Biochemist: A lone phenylalanine stands out in a site crowded with charged residues. The target is the response regulator PleD from Planctomycetota, possibly just one domain of it: MTKRVLDIGNCAFDHTAIRRMLEQRFGAEVRQAHSQAQALGMLKDVDLVLVNRRMDEDDSDGMPIIEAIKSNPETAHIPVMLISNFADYQSRAEKAGAAPGFGKGEMNSPATIERLAACLGEAVR

The binder is a nanobody, numbered sequentially along its chain, and it starts as: QVQLVESGGGLVQPGRSLRLSCAASGYPVSIGRSAWYRQAPGKQRELVASITSSGKTVYADSVKGRFTISRDNGKNTVYLQMNSLKPEDTAVYYCNVSDYLYWGQGTQVTVSS

Backbone model:
Amino acid sequence: MTKRVLDIGNCAFDHTAIRRMLEQRFGAEVRQAHSQAQALGMLKDVDLVLVNRRMDEDDSDGMPIIEAIKSNPETAHIPVMLISNFADYQSRAEKAGAAPGFGKGEMNSPATIERLAACLGEAVR
Amino acid sequence: QVQLVESGGGLVQPGRSLRLSCAASGYPVSIGRSAWYRQAPGKQRELVASITSSGKTVYADSVKGRFTISRDNGKNTVYLQMNSLKPEDTAVYYCNVSDYLYWGQGTQVTVSS
């Protein structure tokens, strides 16, 4: 079954790179959102949410989006990953209920692919 | 391939101005967040200014009112206008895109009487 990913807060350049990796490695369908309000209206039938630490549109913090998803019983089941290269932000996201995330420089690393496979199923290679 | 080349640094007296440029290739500055960081000897690299895809700007408190980040999408270039320079602004200034992923080699700014 095709898995659906919502990518939140990345610029068009970075979103394209992320989408291409997910399409090529997992056969996933990827949609994009740029704000908390937009993203929260797009969670139906989503299998994984990716949240950039800084929103591309207005430089606001992405961490509250993770908190909103995980605090709502109707959406808390959806795995969420923070996109950040900084371990302290990743630790904070995991304490808020996120799955282990990744940084953009690690996008294609074996560890990142393994983490994504835990949410999306085996990579198609 | 993403490449960033900073220029415009130099030695200047306090109170003077400099304009730094970051010429990008392989990364369209119009669709992403661009930032200037600086690193003084013995200190950690710190954010100076950033500009988002929508044009919203953020500045470190130490440079507010003196520095202005801007971009020229036609030249694919990001600028940092630095007015009223102080000795404390002495550092290597780095251009960054993609949330710490791509960096230039840096340009030295030295403010000394």

How is the site laid out?

Structural biologist: That phenylalanine, F13, sits in a helix with A12 and D14. The site also includes N52 on a strand, an acidic loop running from D56 to D59, and loop residues such as R54, N85, F86 and K104. All structures and outcomes here are computed, and no experiment confirms them. The starting nanobody has no reliably predicted placement on the target.

Biochemist: What does G32H do in the binder's CDR1?

Structural biologist: It scores below the start. Neither version docks convincingly, so no contact explains the difference, and G32 stays.

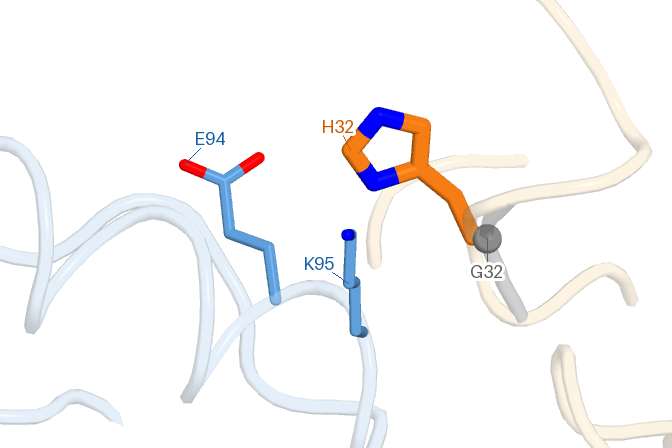
G32H near target E94 and K95, with the old binder laid onto the new pose; close-ups show the old side chain gray, the new one orange and target residues blue. Dashes in these pictures mark polar contacts in a single prediction; the text follows the consensus of the predictions, so the two can differ.

Biochemist: And Y27G, in the same loop?

Structural biologist: The modelled interface deteriorates. The swap removes a whole aromatic side chain, but with the placement uncertain before and after, I can't say what that ring touches.

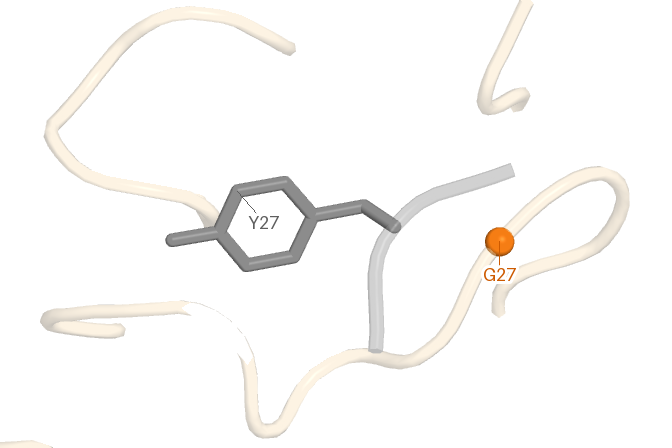
Y27G, with the old binder laid onto the new pose and no target residue close enough to draw.

Biochemist: What about K56V in CDR2?

Structural biologist: This variant is predicted to bind more tightly. The nanobody now settles into a credible position, with its V56 against the target's D58. Losing a lysine beside an acidic loop might seem costly, but a compact side chain may fit better than a long, flexible one. This becomes the best design so far.

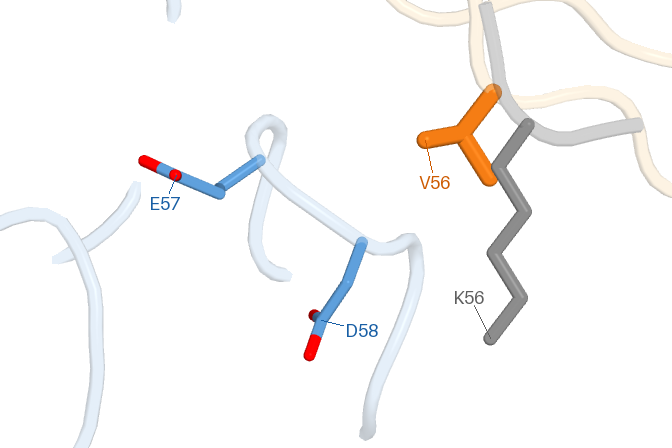
K56V with target E57 and D58.

Biochemist: With V56 in place, how does S53G fare?

Structural biologist: It scores far below the best design so far. The binder's S53 in CDR2 hydrogen-bonds to the target's D56 through both backbone and side chain. Glycine has no hydroxyl and makes the loop more flexible, and either change could explain why the docking becomes uncertain.

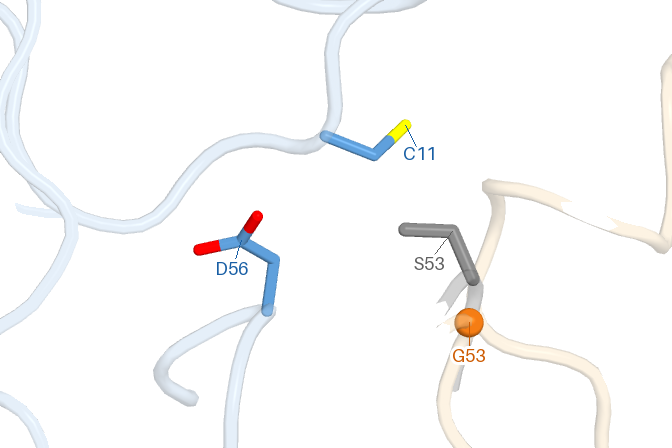
S53G with target C11 and D56.

Biochemist: What happens with D99S in CDR3?

Structural biologist: It is predicted to weaken binding sharply. The binder's D99 forms a salt bridge with the target's K104 and hydrogen-bonds to N52 and, through backbone, to N85. Serine leaves no dependable binding mode. I infer that those bonds outweigh the aspartate's proximity to the like-charged target D14.

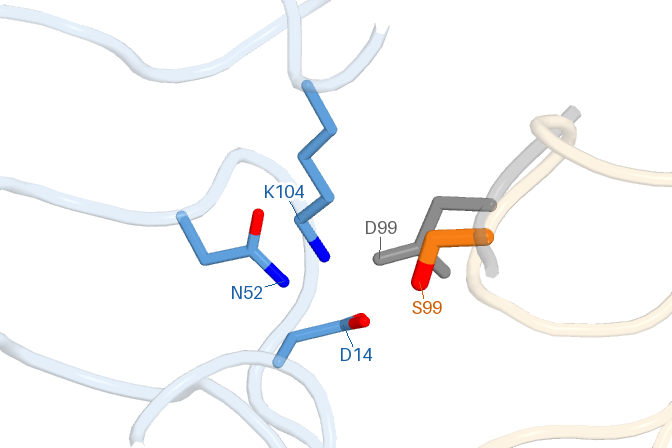
D99S laid onto the earlier design's pose, with target D14, N52 and K104.

Biochemist: And V58I, which adds a single carbon?

Structural biologist: The swap is computed to be unfavorable. V58 in CDR2 rests against the target's D59, while the isoleucine variant has no clear placement. Space may be tight there, though the contacts don't establish a clash.

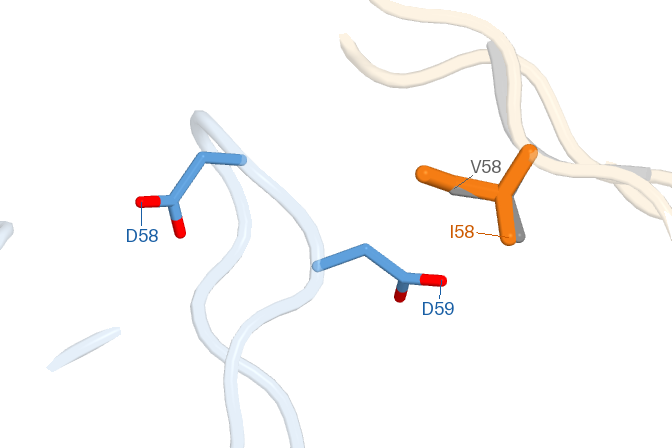
V58I with target D58 and D59.

Biochemist: What does Y27D do?

Structural biologist: The modelled interface deteriorates badly. In the best design so far, the binder's Y27 lies against the target's F13, and with aspartate the prediction loses its footing. Like glycine earlier, aspartate offers no broad surface to cover a phenyl ring, which suggests that the aromatic side chain matters.

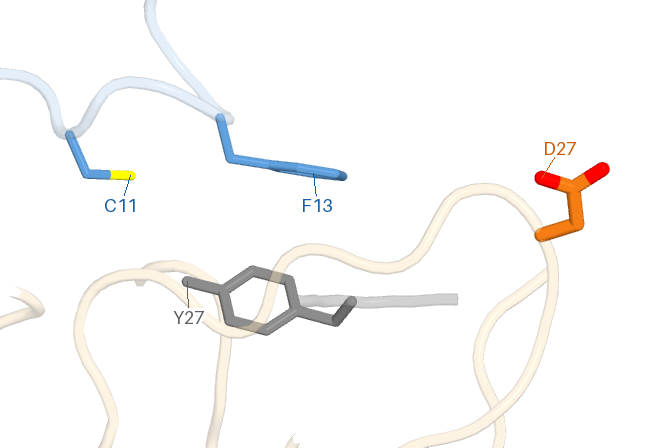
Y27D laid onto the earlier design's pose, with target C11 and F13.

Biochemist: How about S98K in CDR3?

Structural biologist: That variant is predicted to bind much more weakly. The binder's S98 hydrogen-bonds to the target's D14. Lysine could pair with that acid in principle, yet no trustworthy complex emerges. It is probably too long for a spot that a short hydroxyl already reaches.

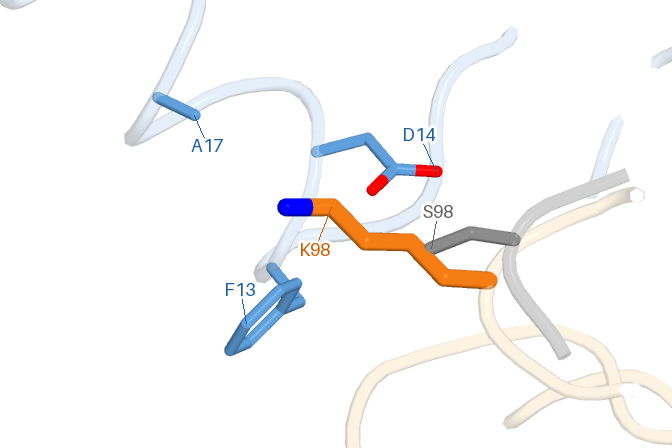
S98K laid onto the earlier design's pose, with target F13, D14 and A17.

Biochemist: What about T52Y in CDR2?

Structural biologist: It scores far below the best design so far. The binder's T52 hydrogen-bonds to the backbone of target D56 and nestles against D56 and D59. With tyrosine, the docking is unresolved. Its hydroxyl sits at the far end of a bulky ring, presumably unable to stand in for threonine's.

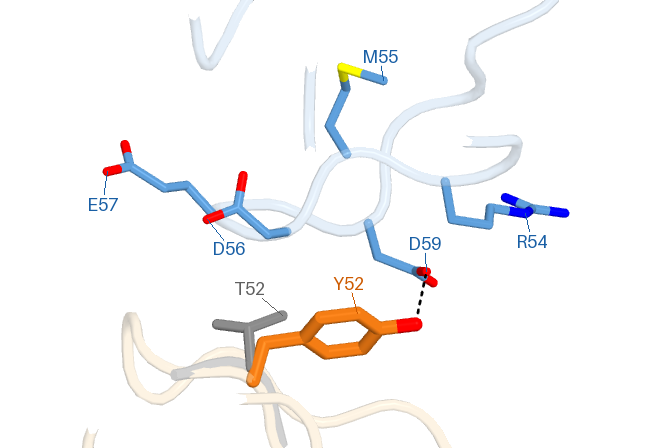
T52Y with target R54, M55, D56, E57 and D59.

Biochemist: And L101A in CDR3?

Structural biologist: The modelled interface improves greatly. Alanine still touches the target's K104, as leucine does, and the gains appear elsewhere. The binder's D99 now packs against K104, its Y100 meets N85, and its S54 hydrogen-bonds to the backbone of target D56, although D99 loses its bond to N52. The smaller side chain may let the loops seat more closely. A101 joins V56 in the best design so far.

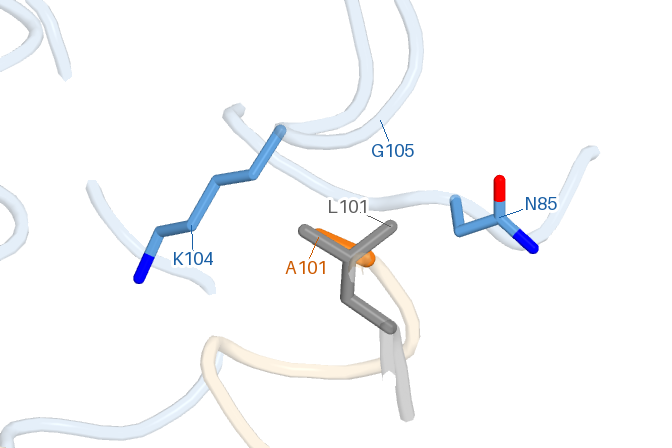
L101A with target N85, K104 and G105.

Biochemist: What does R33Q do in CDR1?

Structural biologist: It is computed to be strongly unfavorable. The binder's R33 makes a salt bridge with the target's D59, whereas neutral glutamine only grazes C11, R54 and D56. Binder I31 also loses its backbone bond to A12, and D99 stops packing against K104. New links form, from binder S50 to target R54 and binder D99 to target R53, and D99 escapes D14, but these apparently don't compensate. The arginine seems to hold the wider interface in register.

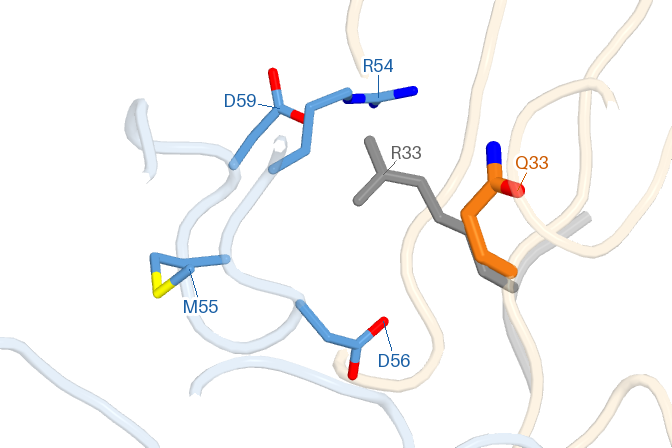
R33Q with target R54, M55, D56 and D59.

Biochemist: How does S53V compare?

Structural biologist: It scores below the best design so far. The nanobody adopts a different orientation, with V53 against the target's K95 in place of serine's hydrogen bonds to D56. Valine and glycine both lack a hydroxyl, which points to that group as the useful feature.

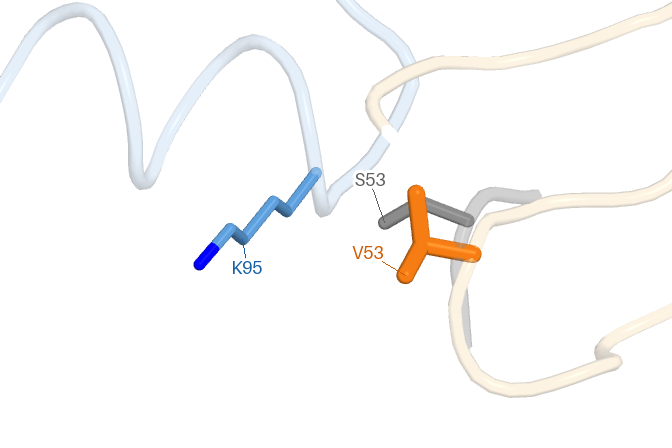
S53V with target K95, the old binder laid onto the new pose.

Biochemist: What about its CDR2 neighbor, with S54K?

Structural biologist: The swap is predicted to strengthen binding. Serine hydrogen-bonds to the backbone of target D56 and E57, and lysine gives up those bonds to lie against E57. A positive charge plausibly suits this acidic loop, although no salt bridge is modelled. K54 is carried forward with V56 and A101.

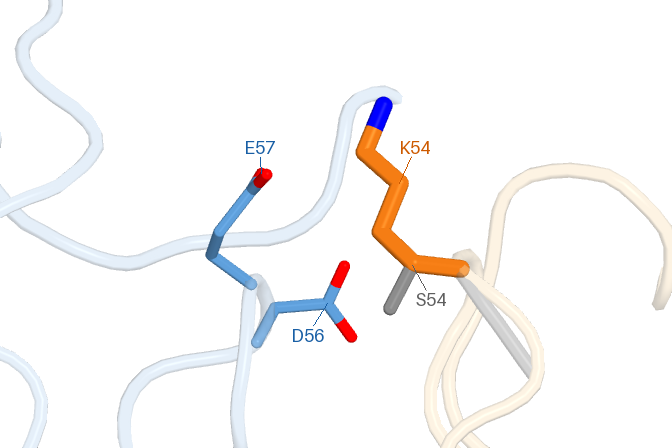
S54K with target D56 and E57.

Biochemist: And G26I in CDR1?

Structural biologist: The modelled interface deteriorates. Glycine and isoleucine alike only brush the target's F13, so the added hydrophobic bulk gains no real packing. The contacts don't account for the decline.

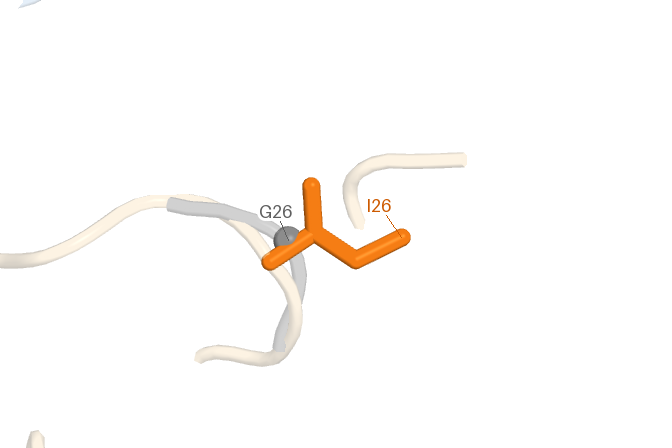
G26I, with no target residue close enough to draw.

Biochemist: What happens with T52R?

Structural biologist: The variant is predicted to bind more weakly. Arginine stays against the target's D56 and forms salt bridges with D56 and D59, but threonine's bond to the D56 backbone is gone. The binder's R33 also loses its own bridge to D59, while moving away from the like-charged target R54. The two binder arginines may compete for one acid.

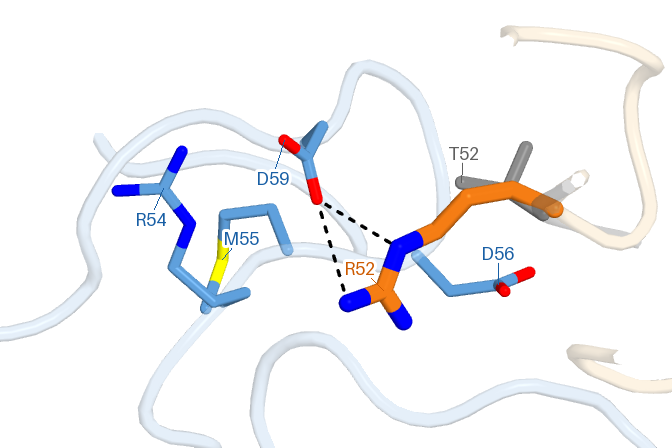
T52R with target R54, M55, D56 and D59.

Biochemist: And T52A?

Structural biologist: It is computed to be very unfavorable. Alanine still touches the target's D56 but makes no hydrogen bond to its backbone, and binder I31 loses its backbone bond to A12. Since tyrosine, arginine and alanine all score below threonine, size alone is an unlikely explanation. A hydroxyl held close to the main chain seems to be what counts.

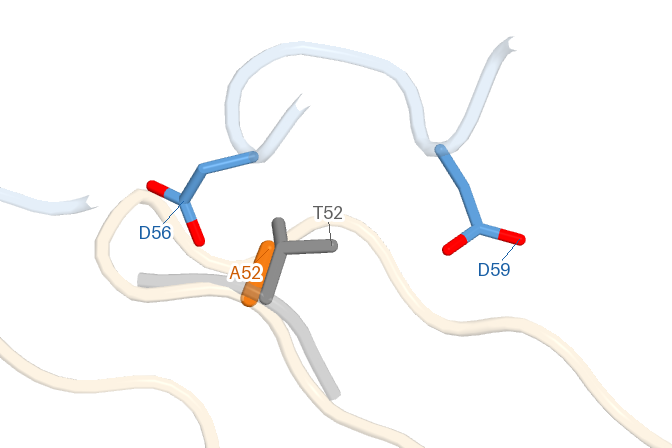
T52A with target D56 and D59.

Biochemist: Which design comes out best overall?

Structural biologist: The one carrying S54K/K56V/L101A. It scores far above the start, and its interface is predicted with confidence: QVQLVESGGGLVQPGRSLRLSCAASGYPVSIGRSAWYRQAPGKQRELVASITSKGVTVYADSVKGRFTISRDNGKNTVYLQMNSLKPEDTAVYYCNVSDYAYWGQGTQVTVSS

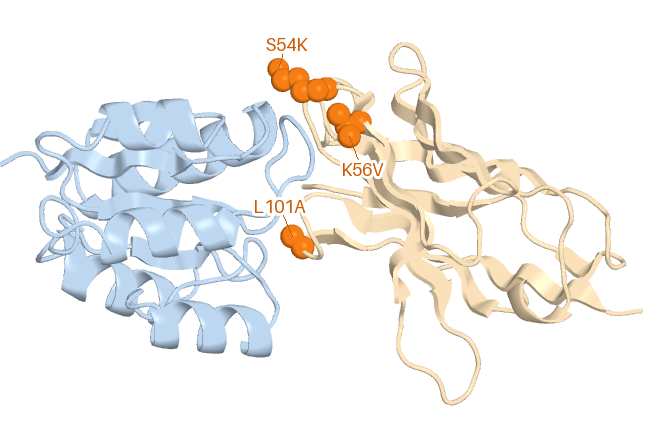
The whole final complex, with the target pale blue, the binder pale orange and the side chains that differ from the start as orange spheres.

Biochemist: So what does this target want from a binder?

Structural biologist: The predictions favor contact with three patches. At the helix, the binder's Y27, P28 and I31 cover F13, and I31 pairs its backbone with A12 and F13. An aromatic side chain is favored at binder position 27, as is a small hydroxyl at 98 to reach the target's D14.

Along the acidic loop, they favor the binder's T52 and S53 for short hydrogen bonds to D56, and R33 for a salt bridge to D59. The binder's K54 lies against E57, while compact valines at 56 and 58 rest on D58 and D59.

Around the target's K104, they favor an acid at binder position 99, which bridges to that lysine and in the final model again bonds to N52. Beside it, the binder's Y100 covers N85 and F86, and a small residue suits position 101.

The changes to avoid are removing the binder's hydroxyls at 52 and 53, neutralizing R33 or D99, stripping the ring from Y27, and adding bulk at 26, 52, 58 or 98. The site's acidity is no general invitation to positive charge: it is predicted to help at binder position 54, but uncharged residues score better at 52, 56 and 98.